# Reshaping a minibinder against a PadR family regulator

The target is a DNA-binding PadR family transcriptional regulator from Actinomycetes.

Target sequence: MGGGPRMTIPTRLVLEALVGASDRELYGVEIGELATLRSGTVHPILARLEGVGWLTSRWEEIDPQVEGRPPRRYYRLTAEGAVAARAALARAHRPAVAWLRPQVGET

Starting minibinder: MSFSPDYEEDYIFDFAQRMAEYARKNPGMTIAEAEREVAKKYPIQGRYYRSLDPPERREMLREYLEALR

Structure prediction before any mutation:
């Protein structure tokens, strides 16, 4: 049975970042900042997510001589990945023991 | 400190990913052998990757091998 990626804590953080920014493409540094993970932890997770079809990437189409830099690699959830990531996060997010998080009013 | 995007990271990790994939398909190959073979196909990525200190490169590859297992 081929399932999604293992839902380790770092994988959950990466998926939360991707789902939270699903309206745009992100590059690896941005994902690491959003997930609060080092690049060395983030990038292997991105490779795994791309390998299971939840994530896709593209290289920027720019003229390096005009921009003065090489193209970046941008990531986005696939349609399948967006659905699967949200489902996986819902299963992983169980109501925590309430005493571990103070109850604070929203406003 | 600078918050500018570090585009070099993309090439470094792309190379590490390709090294891990190559090594997985060729058991018994040393890290140095894999690096040389992958650098033939991805010379730009290889240049960025090789700018890192050797211990950092080795740890990076190990993490990819675990992730892609």
């Amino acid at each position: 049975m081929g399932g999604g990626p293992r839902m380790t804590i770092p994988t959950r953080l990466v998926l939360e970042a991707l789902v939270g920014a699903s309206d745009r493409e992100l590059y690896g540094v941005e994902i690491g900042e959003l997930a609060t993970l080092r690049s060395g932890t983030v990038h292997p997770i991105l490779a795994r997510l791309e390998g299971v079809g939840w994530l896709t990437s593209r290289w920027e189409e720019i003229d390096p001589q005009v921009e003065g830099r090489p193209p970046r690699r941008y990531y986005r959830l696939t349609a399948e990945g967006a659905v699967a990531a949200r489902a996986a996060l819902a299963r992983a997010h169980r109501p925590a023991v309430a005493w571990l998080r103070p109850q604070v009013g929203e406003t | 400190m600078s918050f500018s995007p570090d585009y070099e990271e993309d090439y470094i990790f792309d190379f590490a990913q390709r090294m891990a994939e190559y090594a997985r398909k060729n058991p018994g190959m040393t890290i140095a052998e894999a690096e040389r073979e992958v650098a033939k196909k991805y010379p730009i990525q290889g240049r960025y990757y090789r700018s890192l200190d050797p211990p950092e490169r080795r740890e990076m590859l190990r993490e990819y091998l675990e992730a892609l297992r």

All structures and binding changes here were predicted by computer, not measured in the lab.

## The binder's first helix

The first mutant, Pro5 to Lys with Tyr11 to Met, was predicted to be a weaker binder than the reference, meaning the best design so far (here, the starting one). Tyr11 had rested against target Trp59 and Pro70 and hydrogen-bonded to the backbone of Pro71. Methionine, with no ring or hydroxyl, kept only the Trp59 contact. Lys5 also lost proline's faint touch on target Arg72, so the cost could not be pinned on either substitution.

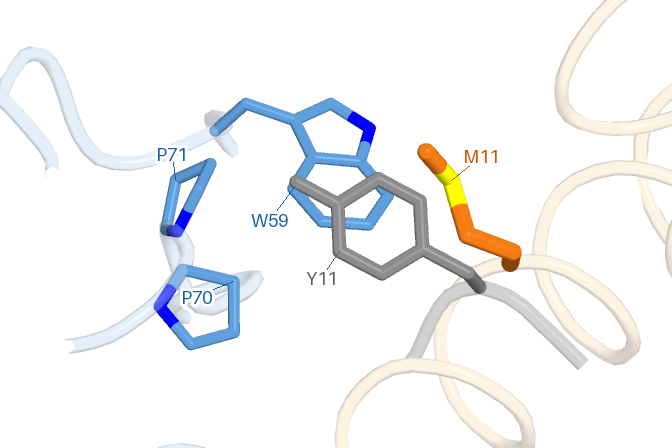
Tyr11 to Met near target Trp59, Pro70 and Pro71, with the old side chain in gray, the new one in orange and target residues in blue. Here and below, any dashes link polar atoms that lie close in one sampled model; the text goes by what most predictions agree on, which may be fewer bonds.

Glu9 to Gln with Phe13 to Met was predicted to reduce affinity relative to the reference. Glu9 had hydrogen-bonded to target Ser39 and His43, while Phe13 lay across Ser39, Gly40 and His43. The mutant could not be placed reliably on the target, perhaps because one patch lost both a charged hydrogen-bond acceptor and a flat ring.

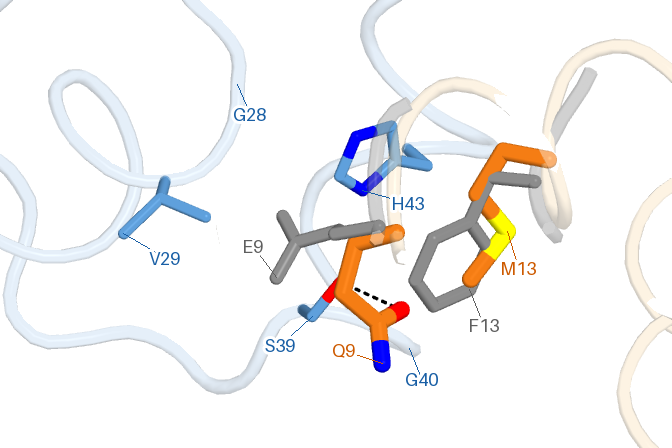
Glu9 to Gln and Phe13 to Met, with target Val29, Ser39, Gly40 and His43.

## The target's His43 helix and Arg72 loop

With Tyr64 to Phe and Arg69 to Gln, near the binder's C-terminus, predicted binding got better. Phe64, in the fourth helix, covered target His43, Pro44 and Ala47 just as tyrosine had, suggesting that the hydroxyl was dispensable. Binder Arg69 had only grazed target Arg48, whereas Gln69 made a backbone hydrogen bond with it and removed a possible repulsion between like charges. Either change could have helped, and both entered the reference.

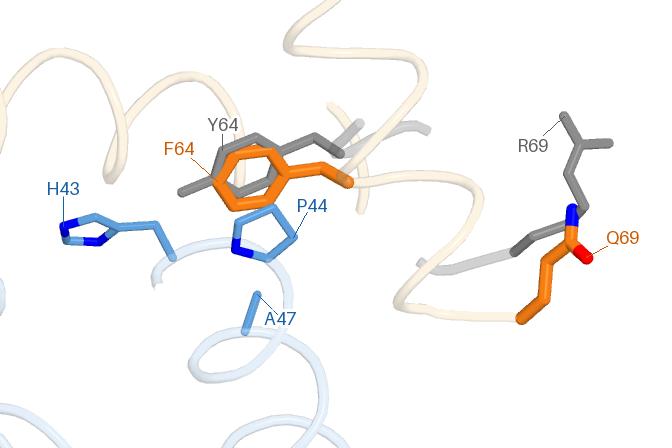
The Tyr64 to Phe and Arg69 to Gln mutant, with target His43, Pro44 and Ala47.

Tyr7 to Asp with Glu63 to Asp brought a predicted affinity gain over that reference. Tyr7, in the first helix, had leaned on target Arg69, Pro70 and Arg72. Asp7 kept the Arg69 contact and formed a salt bridge with Arg72, a natural pairing for this basic loop, though binder Asp6 lost its own bridge to that arginine. Position 63 only brushed target Gly40 and Pro44 before and after. Both substitutions were carried forward, their separate effects unknown.

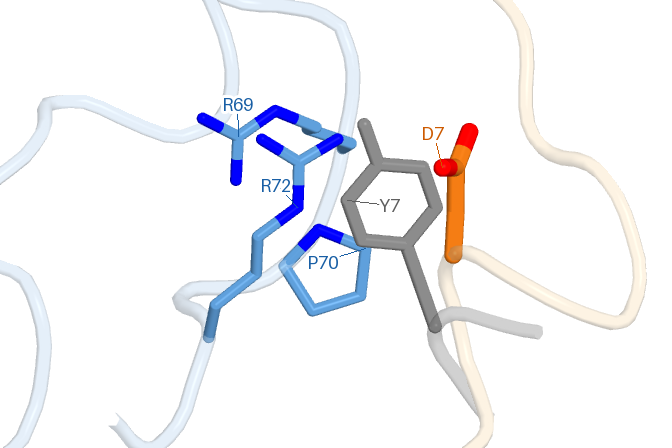
Tyr7 to Asp beside target Arg69, Pro70 and Arg72.

## The surface around target Ala47

The binder with Leu68 to Tyr badly underperformed the reference in the prediction. Leu68, in the fourth helix, had sat against target Ala47. Tyrosine hardly reached that residue, and binder Gln17 lost its contact there too. This lone substitution suggested that a long, rigid ring with a polar tip fitted Ala47's small methyl group less well than leucine did.

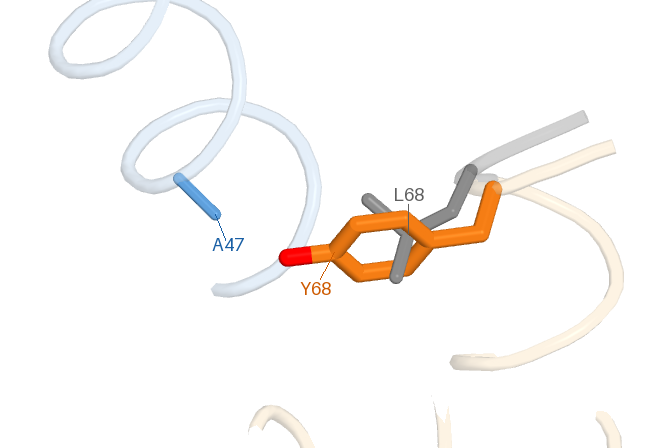
Leu68 to Tyr near target Ala47, with the old binder laid onto the new pose.

The mutant pairing Ser2 to Asn with Phe64 to Tyr was modelled as a much weaker binder than the reference. Position 2, in the N-terminal loop, made no lasting target contact in either form. Tyr64 held on to target His43 and Pro44 but lost Ala47. The hydroxyl may have shifted the ring, although tyrosine had reached Ala47 in the starting design, so its fit probably depended on context.

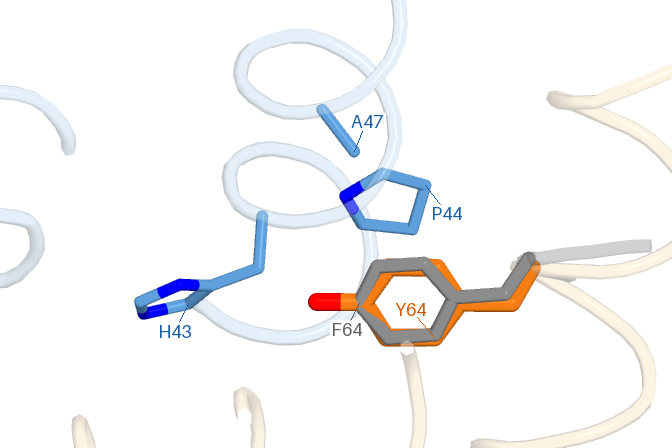
Phe64 to Tyr with target His43, Pro44 and Ala47.

## The first helix against target Ser39 and Pro70

Glu9 to Ile with Tyr11 to Met was predicted to cut affinity sharply compared with the reference. Isoleucine still touched target Ser39, but lost His43 and could make neither of glutamate's hydrogen bonds. Met11 retained tyrosine's contacts with target Trp59, Pro70 and Pro71. That made position 9 the likelier cause, even though binder Asp10 picked up a hydrogen bond to His43.

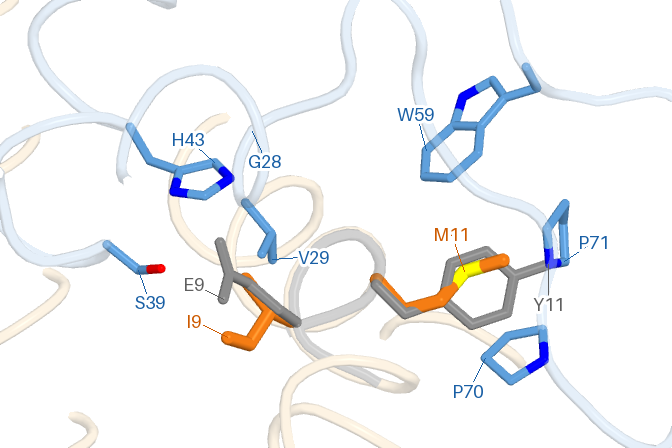
Glu9 to Ile and Tyr11 to Met, with target Ser39, His43, Trp59, Pro70 and Pro71.

When it came to Asp6 to Arg with Phe13 to Leu, predicted binding got far worse, and no dependable pose emerged. Asp6 had touched target Val29, and an arginine there would bring positive charge toward an arginine-rich face. Leucine remained hydrophobic but lacked the flat ring that Phe13 had laid over target Gly40. Either could have been responsible.

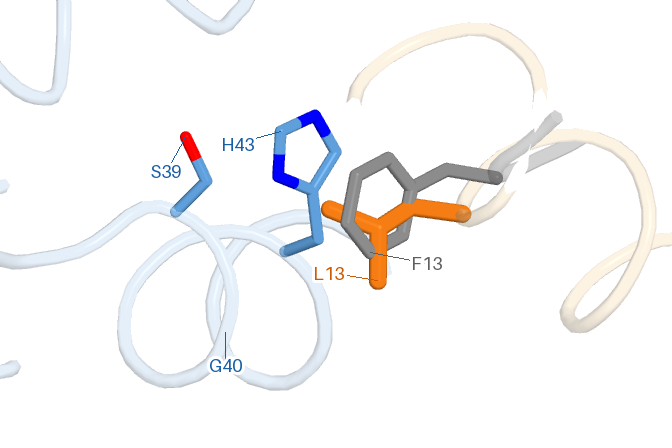
Phe13 to Leu with target Ser39, Gly40 and His43.

Phe13 to Ser with Tyr48 to Met registered a large predicted affinity loss, and the binder's position became uncertain. Serine was presumably too small to cover target Ser39, Gly40 and His43. Meanwhile Tyr48, in the third helix, had rested on target Pro70, and aromatic rings often make good partners for proline.

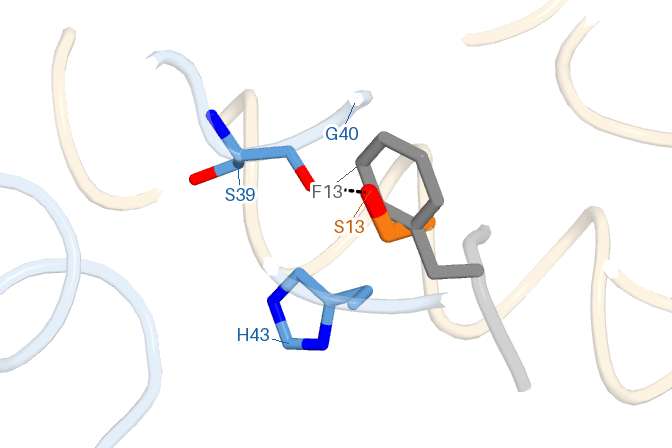
Phe13 to Ser with target Ser39, Gly40 and His43.

The binder with Asp7 to Ala and Glu9 to Phe was expected to fall far short of the reference. Ala7 touched target Pro70 in place of Arg69 and gave up the Arg72 salt bridge, which passed to binder Asp6. Phe9 found no stable contact where glutamate had bonded to target Ser39 and His43. Nonpolar side chains seemed poor replacements for this pair of acids.

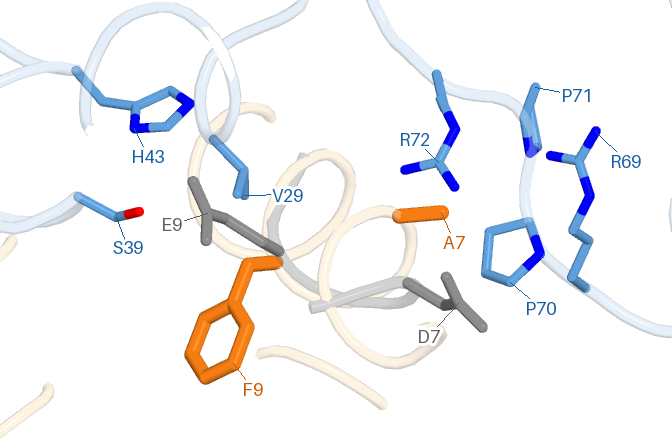
Asp7 to Ala and Glu9 to Phe, with target Ser39, His43, Arg69, Pro70 and Arg72.

## Along the binder's fourth helix and its neighbours

The Glu56 to Lys mutant, set against the reference, was a far weaker binder in the model. Neither side chain at this fourth-helix position held a target contact. Elsewhere, some contacts formed while others broke, including Glu9's hydrogen bond to target His43. The charge reversal may have disturbed the binder's fold or its attraction to the basic target face, but the contacts did not establish a cause.

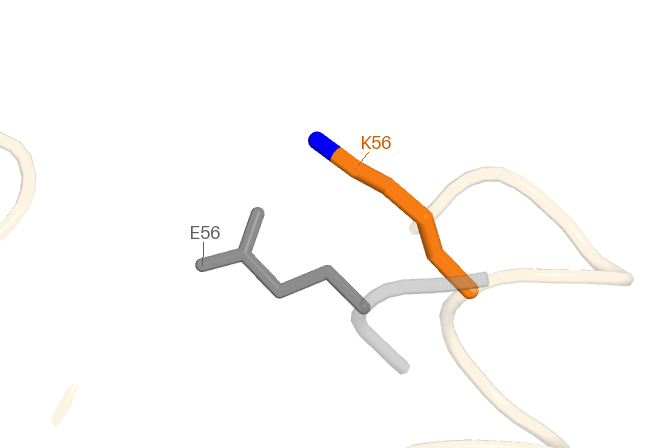
Glu56 to Lys, with no target residue close enough to draw.

Phe13 to Gln with Leu68 to Phe was predicted to reduce affinity greatly and yielded no trustworthy pose. Glutamine put a flexible polar group where the ring had covered target Gly40. Phe68, like the earlier tyrosine, introduced an aromatic where leucine had met target Ala47. Both could have spoiled the fit against the same target helix.

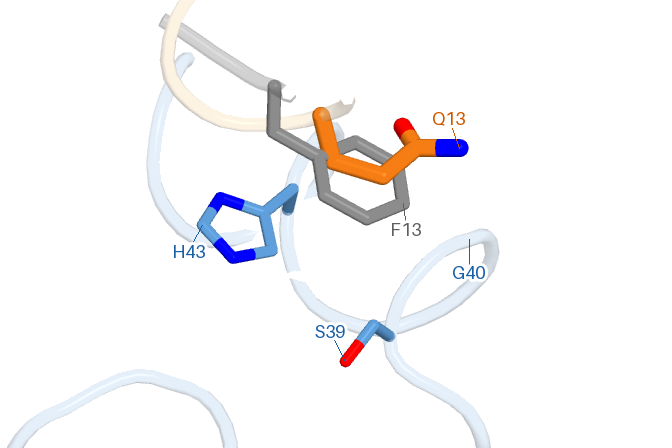
Phe13 to Gln with target Ser39, Gly40 and His43.

For Ser2 to Val with Phe64 to His, predicted binding got worse. Position 2 again stayed clear of the target. His64 kept target His43 and Pro44, but both it and binder Leu68 lost Ala47. The smaller, more polar ring may have been a poorer cover for this nonpolar spot, although the effect of Val2 was not separated out.

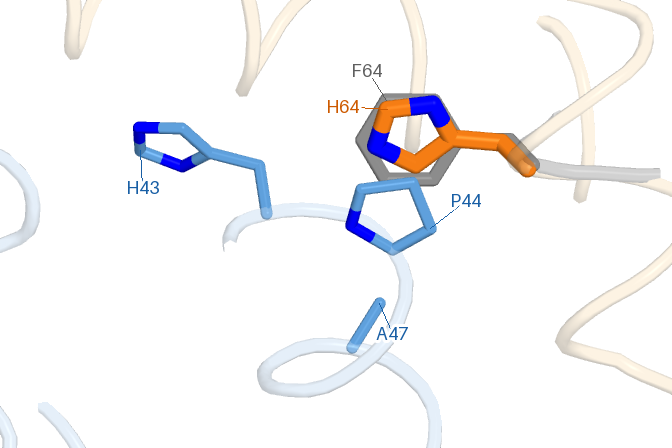
Phe64 to His with target His43, Pro44 and Ala47.

Phe13 to Thr with Phe64 to Thr produced a steep predicted drop in affinity, leaving no convincing placement. Together, the two rings had covered the target helix from Ser39 to Ala47, both touching His43. Short, branched threonines probably could not replace that much surface.

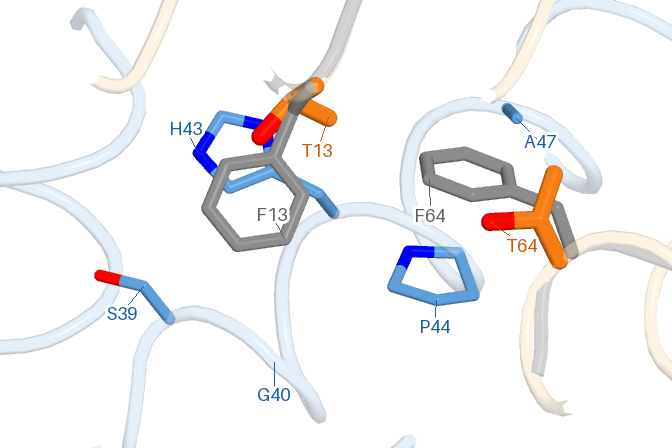
Phe13 to Thr and Phe64 to Thr near target Ser39, Gly40, His43, Pro44 and Ala47, with the mutant laid onto the earlier design's pose.

The binder with Glu9 to His and Phe64 to Tyr was computed to trail the reference by a wide margin, and its pose was also unresolved. Histidine can hydrogen-bond, but it lacks the negative charge and flexible reach that glutamate had brought to target Ser39 and His43. The restored hydroxyl at position 64 may have added to the cost.

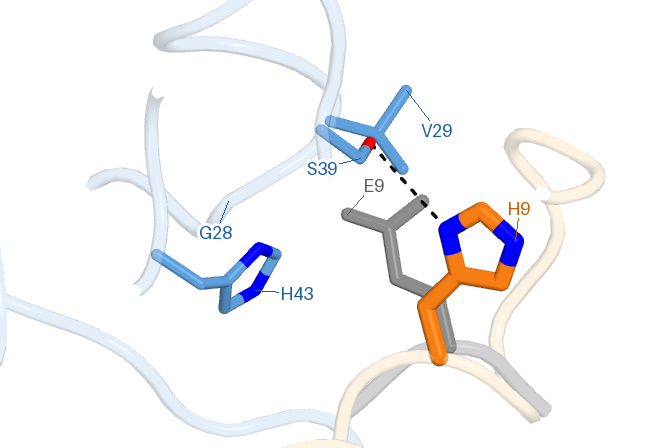
Glu9 to His with target Val29, Ser39 and His43.

## The far end of the first helix

The Arg24 to Ile mutant was predicted to be a stronger binder than the reference, and it replaced it. Neither residue made a steady target contact, so the contacts left the gain unexplained. Removing a positive charge may have suited the basic target face, consistent with the opposite result for Glu56 to Lys, or the effect may have come through the binder's fold.

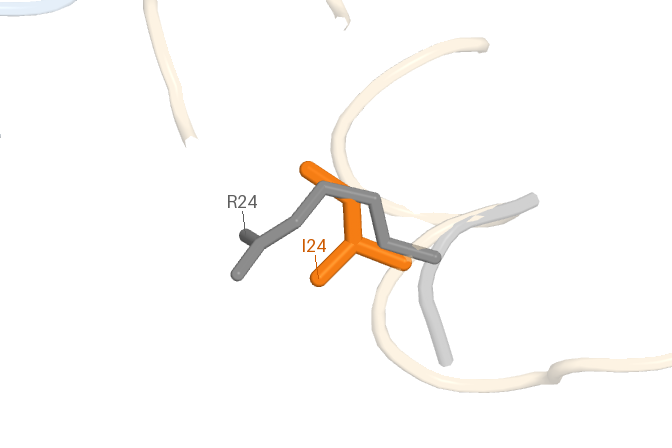
Arg24 to Ile, with no target residue near enough to be shown.

## The whole interface

That mutant was the best overall, with a confidently modelled interface and far better predicted binding than the start. It carried Tyr7 to Asp, Arg24 to Ile, Glu63 to Asp, Tyr64 to Phe and Arg69 to Gln.

Final minibinder: MSFSPDDEEDYIFDFAQRMAEYAIKNPGMTIAEAEREVAKKYPIQGRYYRSLDPPERREMLRDFLEALQ

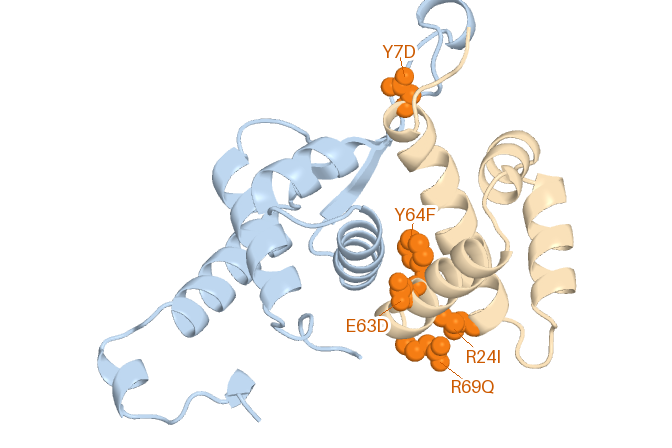
The final complex, with the target in pale blue, the binder in pale orange and side chains that differ from the start as orange spheres.

Along the target's His43 helix, the predictions favor phenylalanines at binder positions 13 and 64, leucine at 68 against Ala47, and glutamate at 9 for hydrogen bonds to Ser39 and His43. Every mutant that replaced Glu9 or Phe13 fared worse, though each carried a second substitution.

On the target's strands and basic loop, they favor acids alongside aromatics. Binder Asp7 lay against target Arg69, while Tyr11 and Tyr48 met Pro70. Binder Asp10 and Asp14 engaged target Trp59 and Arg73 in the model, but were never varied.

The predictions argue against tyrosine at binder position 68, small or polar replacements for the two phenylalanines, and loss of the acid at 9. They also suggest avoiding added positive charge, even at positions that never touch the target.